# Mutating a nanobody against an archaeal DUF86 protein

The starting design was a nanobody modelled against a largely helical face of an archaeal DUF86 domain-containing protein. Every structure and outcome here came from computation, and no affinity was measured.

Target sequence: MKRKFRLFLKDILDNGEKIHLFIGSMGYDDFCRDEKTIYAVARCLEIIGESVAYIPEEFRKEHPTVPWSDLKSFRNQVIHKYWNLDLEILWDIIQNYIDPLKEEIGKILDEEE

Starting nanobody: QVQLVESGGGLVQAGGSLRLSCAASGIDVKYNSGAWYRQDPGKQRALVARIYRIFPDLYDDSVKGRFTISRDNAKNTVHLQMNSLKPEDTAVYYCNALDAGESEEYWGQGTQVTVSS

Backbone model:
Amino acid sequence: MKRKFRLFLKDILDNGEKIHLFIGSMGYDDFCRDEKTIYAVARCLEIIGESVAYIPEEFRKEHPTVPWSDLKSFRNQVIHKYWNLDLEILWDIIQNYIDPLKEEIGKILDEEE
Amino acid sequence: QVQLVESGGGLVQAGGSLRLSCAASGIDVKYNSGAWYRQDPGKQRALVARIYRIFPDLYDDSVKGRFTISRDNAKNTVHLQMNSLKPEDTAVYYCNALDAGESEEYWGQGTQVTVSS
Repeated sequence: MKRKFRLFLKDILDNGEKIHLFIGSMGYDDFCRDEKTIYAVARCLEIIGESVAYIPEEFRKEHPTVPWSDLKSFRNQVIHKYWNLDLEILWDIIQNYIDPLKEEIGKILDEEE
Repeated sequence: QVQLVESGGGLVQAGGSLRLSCAASGIDVKYNSGAWYRQDPGKQRALVARIYRIFPDLYDDSVKGRFTISRDNAKNTVHLQMNSLKPEDTAVYYCNALDAGESEEYWGQGTQVTVSS
């Protein structure tokens, strides 16, 4: 029987992939000057964090390597205070945490029970 | 039931230090994001610092290098070490916590910090 929240897991994965598509081969300095790309990436992180709210607590506990609370909390920062958004931290999250997230969600989706 | 209780506020002279503490119950600070916000009269609460589980800590630009957020997992508390305090740091400071499975954020009752010149 398919789980009701599978679509939200797919949204997390898809938006993680969109972040890389939007950035392409861009470096940090180019990213900081590209307001359109910053908005697009920020929107992807908003969708990722919003999707976490629809993943049941029992399921999240089964997958503790996924940073569920960080994704939700960071999404709240993005939608309320975008002019206070620290671009160094945003870039660090993109470079160091999005690929591990995509890998974990991909494993979960492949294991479909 | 989630409860957050702040302590450590008070009156201090400019250049001084305070350590705010937020004791949590009903939520585990080890696995969840915690934060400190401030509120000026007539304004919305503004983020001062946020501690994540694995993401880098986030600070408002006005407090970077002066304030440090941390947590004590054994005591289930979140702290804000406030150094080199300035009169403009005067505000009510609120502890905030978010469980990923909860739709709503949790807030303490606030603690007054007053920095005299």

Numbering runs sequentially along each chain rather than following an antibody scheme.

CDR2 supplied much of the starting interface. The backbone of binder Arg53, Ile54 and Phe55 hydrogen-bonded to target Asp70, while Phe55 also lay against target Leu71, Phe74, Ile93 and Tyr97. Binder Tyr52 rested on target Asp70, Ser73 and Phe74. CDR1 and CDR3 met the target around Ser69 and Ser73, and framework Lys64 formed a salt bridge with target Asp86.

At each step, a script mutated the nanobody ranked best so far, called the incumbent.

## Phe55 and its surroundings

In step 1, the R50Y/F55E variant showed greatly reduced predicted binding. Binder Arg50 had leaned on target Gln77, and Phe55 had covered the hydrophobic patch around target Phe74 and Ile93. The variant had no reliable pose, so its new contacts were unknown. Placing a carboxylate on that patch, beside target Asp70, was plausibly costly, although R50Y may have contributed.

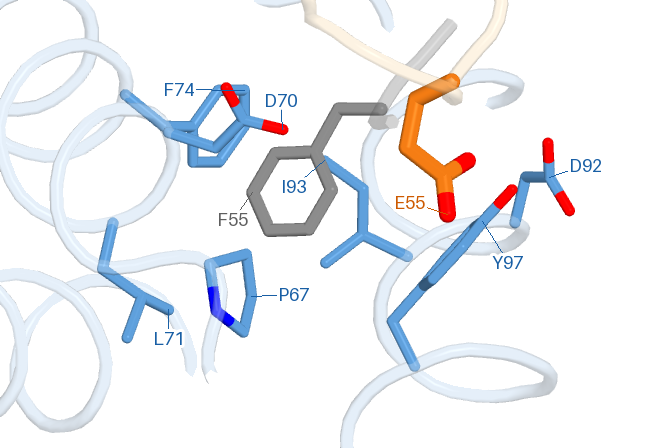
F55E laid onto the earlier pose near target Asp70, Phe74 and Ile93, with the old side chain in gray, the new in orange and target residues in blue. Here and below, any dashes link polar atoms that lie close in one sampled model; the description keeps to bonds found in a majority of the models.

Step 2 combined S33N, F55Y and A100I: a far worse predicted binder. No dependable pose emerged. Binder Ser33 had hydrogen-bonded to target Ser73 and Ala100 had touched target Ser69, and both replacements needed more room. Tyrosine kept the ring at position 55 but added a hydroxyl, which may have been awkward to bury.

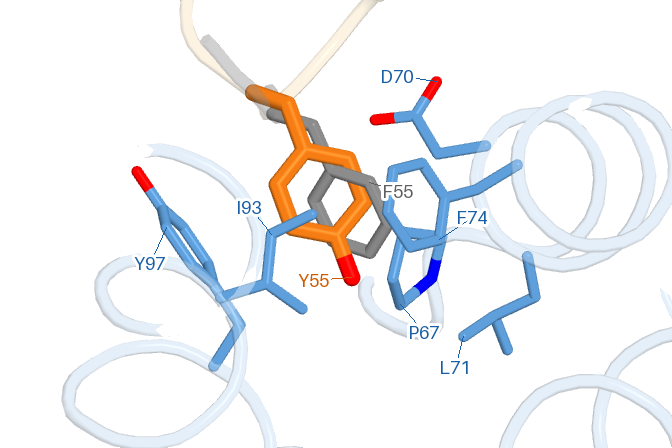
F55Y laid onto the earlier pose among target Leu71, Phe74, Ile93 and Tyr97.

After F55H, P56K and A100W in step 3, the computed affinity was much lower. The variant could not be placed with confidence. Histidine offered the hydrophobic patch a smaller, more polar ring, and tryptophan added bulk near target Ser69. Lysine might have paired with target Asp92, against which binder Pro56 had sat, but it removed proline's restraint on the loop. The starting design remained the incumbent.

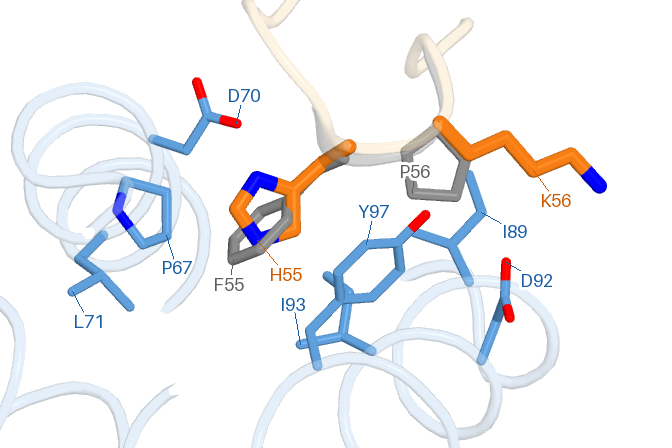
F55H and P56K laid onto the earlier pose near target Leu71, Asp92, Ile93 and Tyr97.

## The edge by target Gln77 and Ile89

For step 4, our model suggested that G34T with L58F enhanced recognition of the target. Binder Leu58 had rested on target Gln77, whereas Phe58 reached Ile89, a suitable nonpolar partner for its ring. Target Gln77 now met binder Leu47 and hydrogen-bonded to Arg50, and the backbone bond to target Ser69 passed from binder Tyr31 to Ser33. Position 34 made no lasting target contact as either residue, so any effect there was probably indirect. The two contributions could not be separated, and both mutations were carried forward.

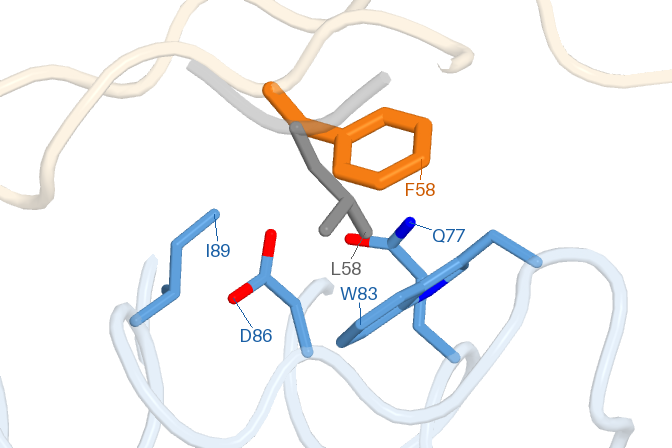
L58F beside target Gln77, Trp83, Asp86 and Ile89.

## Around target Ser69 and Ser73

Versus the new incumbent, Y52D with A100S in step 5 was predicted to bind far worse. Binder Tyr52 had spanned target Asp70, Ser73 and Phe74 and hydrogen-bonded to Gln77, while Ala100 had nestled against target Arg60, Trp68 and Ser69. No trustworthy pose was obtained. Aspartate removed the ring and brought negative charge toward target Asp70, a likelier cause than the small change to serine.

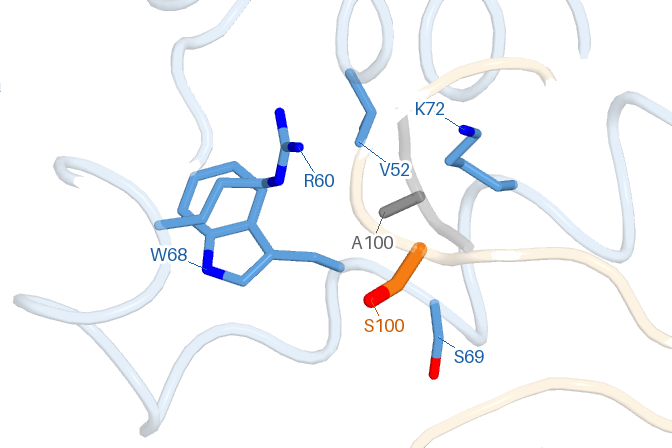
A100S near target Arg60, Trp68, Ser69 and Lys72.

In step 6, the Y31F/N32S variant showed sharply reduced binding in the model. Its pose was uncertain. Binder Tyr31 had only grazed target Ser69, and Asn32 had packed against it. These modest contacts did not explain so large a drop, and the incumbent stood.

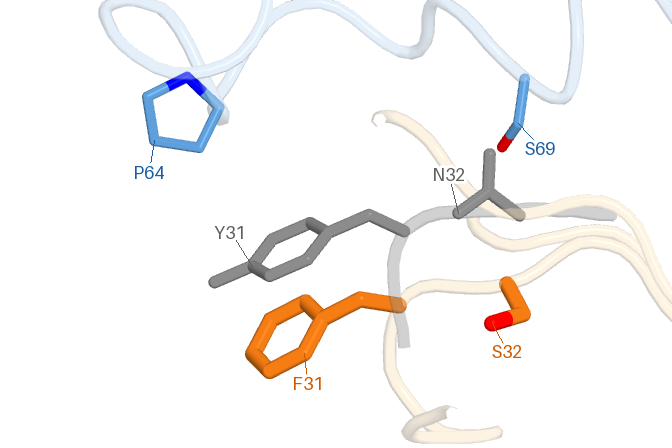
Y31F and N32S near target Pro64 and Ser69.

## CDR3 and the charged patch

Step 7 brought together N32S, G101T and E102G: a far better predicted binder. Binder Gly101 and Glu102 had scarcely reached the target. Thr101 now lay against target Glu57 and Lys61 and made a backbone hydrogen bond to Arg60, while the backbone of Gly102 bonded to target Lys72. Threonine probably supplied useful contact surface, and glycine may have let the loop turn closer.

Binder Ser32 only brushed target Ser69, but Ser33 and Leu98 packed there, and Tyr31 regained the backbone bond from Ser33. Hydrogen bonds from binder Arg50 to target Gln77 and from Arg53 to the backbone of target Val66 were lost. All three mutations entered the incumbent. Because N32S also appeared in step 6, that earlier drop probably reflected Y31F or the different sequence context.

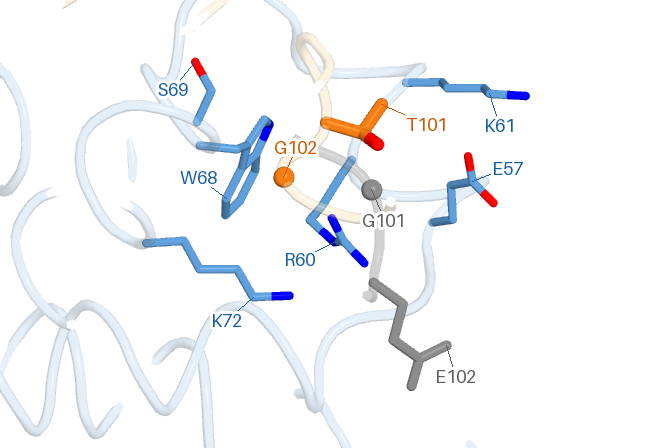
G101T and E102G near target Glu57, Arg60, Lys61 and Lys72, with the old binder laid onto the new pose.

## Along the CDR2 loop

After Y52R and F55L in step 8, the predicted affinity was much lower. No pose was convincing. The mutations removed both binder rings that had lain against target Asp70 and Phe74. Arginine's possible attraction to Asp70 and leucine's hydrophobicity apparently could not replace that broad packing.

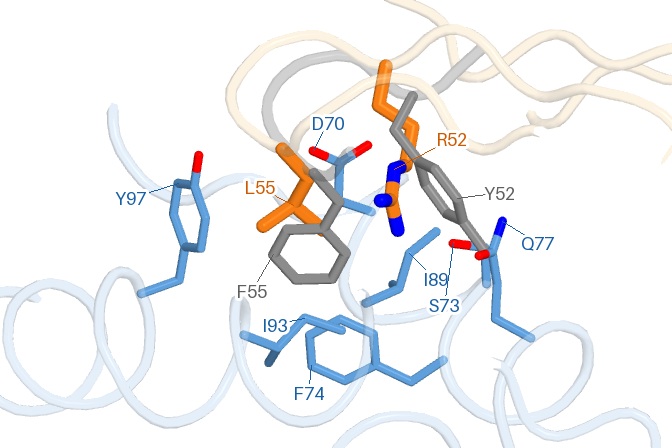
F55L and Y52R near target Asp70, Ser73, Phe74, Ile93 and Tyr97.

For step 9, our model suggested that I54L with D57P enhanced recognition. Like the isoleucine before it, binder Leu54 packed against target Pro67 and Tyr97 and made backbone hydrogen bonds to Asp70 and Tyr97. Position 57 still barely reached target Ile89. The contacts therefore did not explain the gain, though proline may have stiffened the loop or removed an unhelpful charge near an acidic surface. This variant became the incumbent.

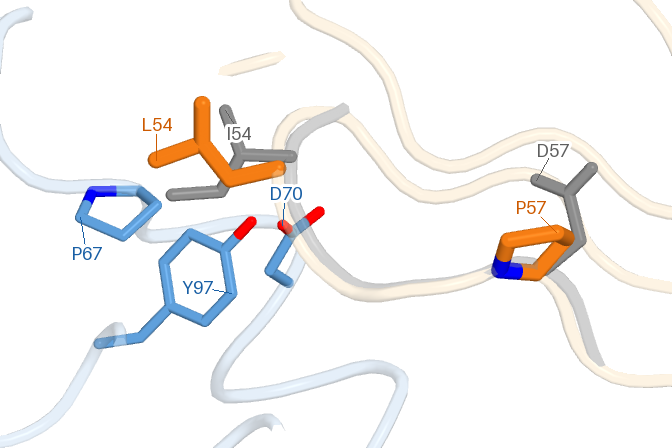
I54L and D57P, shown with target Pro67, Asp70 and Tyr97.

Versus that incumbent, P56R with G102S in step 10 was expected to bind far worse. The model found no secure placement. Binder Pro56 had sat against target Ile89 and Asp92, and Gly102 had bonded through its backbone to target Lys72. Proline and glycine both have distinctive backbone preferences, so either replacement could have reshaped a contacting loop.

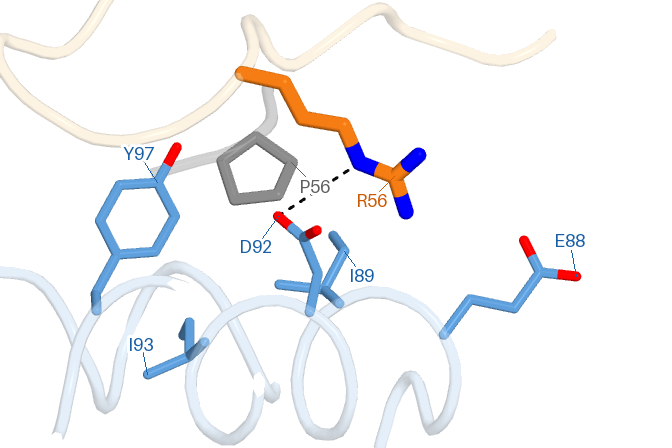
P56R near target Glu88, Ile89, Asp92 and Ile93.

## Tyr52, Arg53 and the flanking loops

In step 11, the Y52D/A100F/G102H variant showed greatly reduced predicted binding. Its position on the target was unresolved. Aspartate again replaced the binder's ring beside target Asp70. Binder Ala100 had only skimmed target Trp68 and Ser69, but rings at positions 100 and 102 may have crowded CDR3 and disturbed its bond to target Lys72.

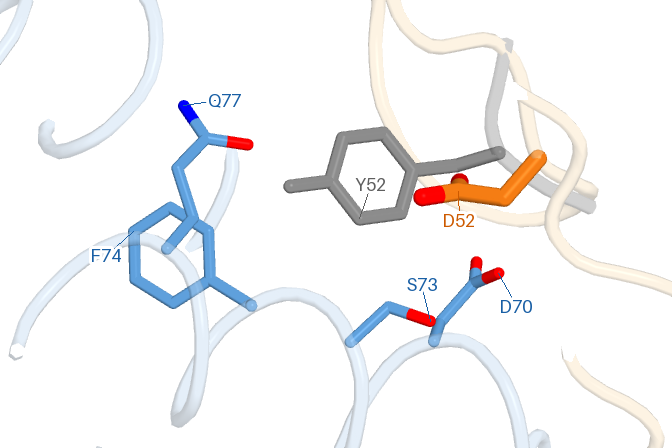
Y52D laid onto the earlier pose beside target Asp70, Ser73, Phe74 and Gln77.

Step 12 combined Y52R, R53N and D99E: a much worse binder by prediction. Again there was no reliable pose. Besides removing the Tyr52 ring, the mutations shortened binder Arg53, which had reached the backbone of target Pro64. D99E preserved a negative charge that had sat close to target Glu57, so it was unlikely to relieve that repulsion.

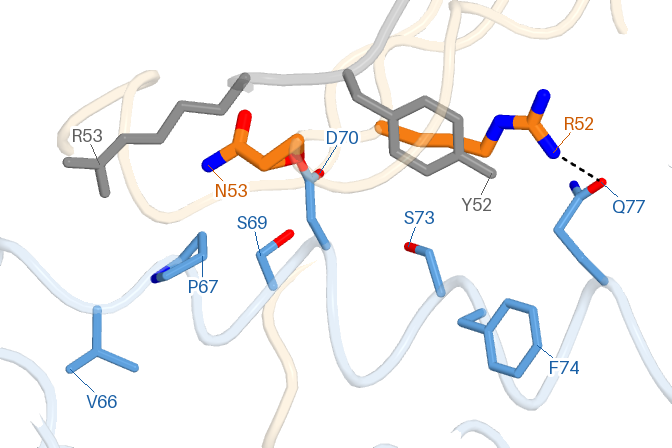
R53N and Y52R near target Pro67, Asp70, Ser73 and Phe74.

After R50T, Y52H and R53V in step 13, the modelled affinity was far lower. Binder His52 touched target Asp70 and hydrogen-bonded to Ser73, but lacked tyrosine's contacts with Phe74 and Gln77. Val53 kept the backbone bond to target Asp70 and packed against it, but lost the link to Pro64. Thr50 hardly met target Ser73, where arginine had rested. Binder Phe55 gained contact with target Leu71, yet the shorter side chains apparently gave up too much reach.

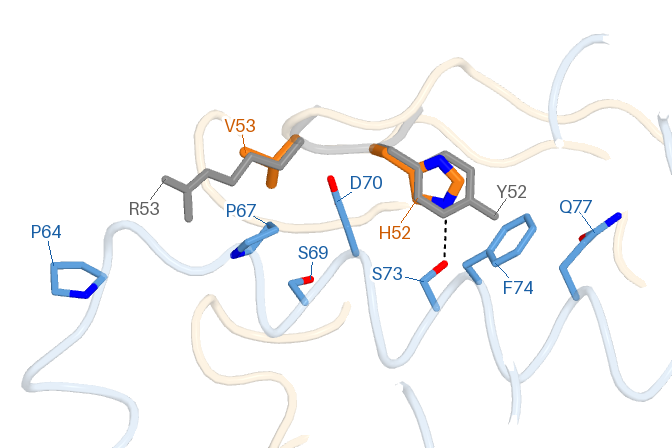
Y52H and R53V near target Pro64, Asp70, Ser73, Phe74 and Gln77.

For step 14, our model suggested that R53Y with F55A strongly hindered recognition. Binder Tyr53 kept the backbone bond to target Asp70 and settled against Pro67, but no longer bonded to Pro64. Ala55 still touched target Phe74 and Tyr97 while losing Ile93 and both its packing and its bond with Asp70, consistent with an underfilled patch. Binder Pro56 also left target Ile89, and Gly102 lost its bond to target Lys72.

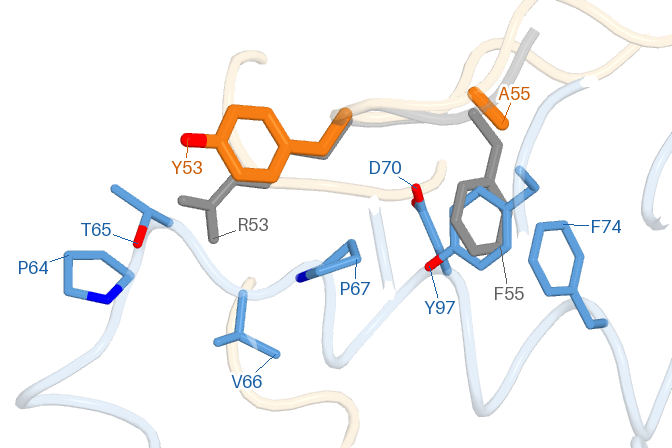
F55A and R53Y near target Pro64, Pro67, Asp70, Phe74 and Tyr97, with the old binder laid onto the new pose.

Versus the incumbent, S32P, Y52W and T101E in step 15 were predicted to bind far worse. Binder Trp52 packed against target Asp70, Gln77 and Ile89, giving up Ser73, Phe74 and the hydrogen bond to Gln77. Glu101 kept none of threonine's contacts with target Glu57, Arg60 and Lys61, perhaps because Glu57 repelled it. Pro32 lost the faint contact with target Ser69. The incumbent was retained.

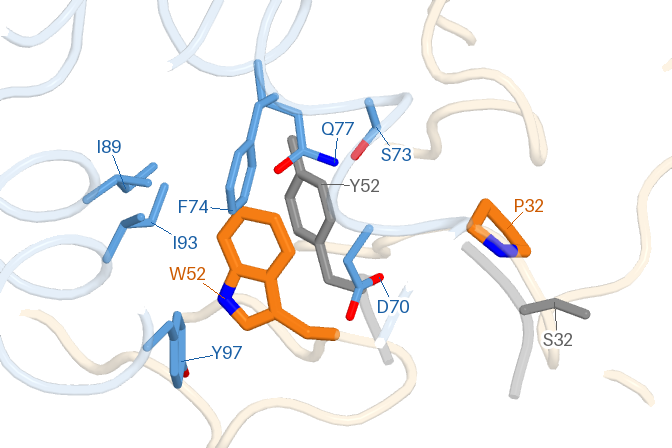
Y52W and S32P, shown with target Asp70, Ser73, Phe74, Gln77 and Ile89.

## Beside target Pro67

In step 16, the S32A/L54V variant showed essentially unchanged predicted binding. Binder Ala32 grazed target Ser69 as serine had. Val54 preserved the packing on target Pro67 and Tyr97 and the backbone bonds to Asp70 and Tyr97, suggesting that this position accepted several branched aliphatic side chains. Neither mutation was adopted.

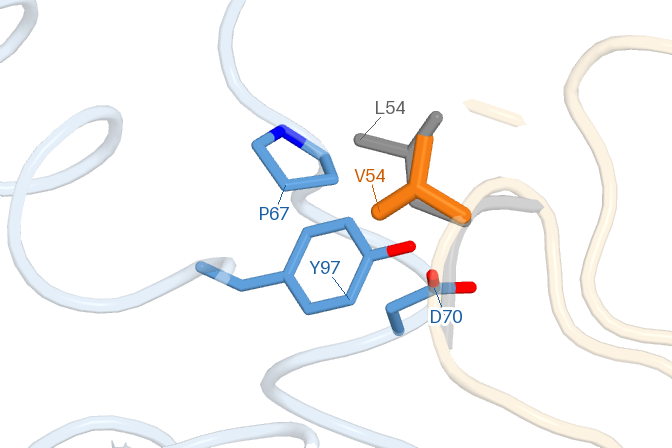
L54V beside target Pro67, Asp70 and Tyr97.

## The resulting interface

The best design was the step 9 variant, carrying N32S, G34T, I54L, D57P, L58F, G101T and E102G. It had a confidently modelled interface and was predicted to bind far better than the start.

Final nanobody: QVQLVESGGGLVQAGGSLRLSCAASGIDVKYSSTAWYRQDPGKQRALVARIYRLFPPFYDDSVKGRFTISRDNAKNTVHLQMNSLKPEDTAVYYCNALDATGSEEYWGQGTQVTVSS

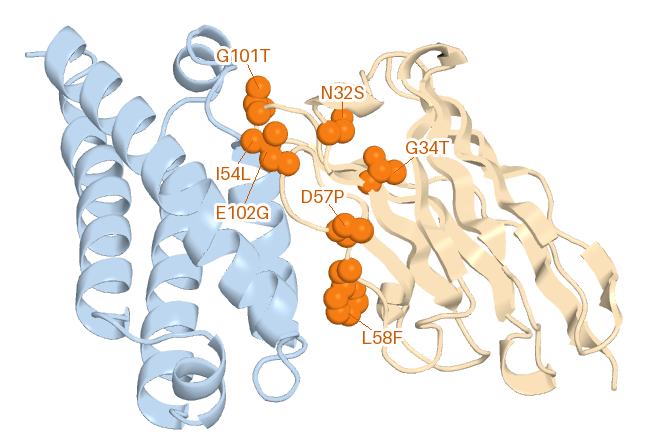
The whole final complex, with the target in pale blue, the binder in pale orange and side chains that differ from the start as orange spheres.

The predictions favored a CDR2 whose backbone at positions 53 to 55 hydrogen-bonded to target Asp70. Around that anchor, they favored binder Tyr52 reaching target Phe74 and Gln77, Arg53 reaching target Pro64, an aliphatic residue at 54, and Phe55 covering target Phe74, Ile93 and Tyr97. Prolines at 56 and 57 and Phe58 suited the edge by target Ile89. In CDR3, the favored pairing was Thr101 against target Glu57, Arg60 and Lys61, with Gly102 bonding to target Lys72.

Every variant that replaced binder Tyr52, Arg53, Phe55 or Pro56 fared far worse, although each carried other mutations, so individual blame remained an inference. With that caveat, the predictions favored avoiding acidic side chains facing target Asp70 or Glu57, polar or undersized groups on the hydrophobic patch, and added bulk at binder positions 100 and 102.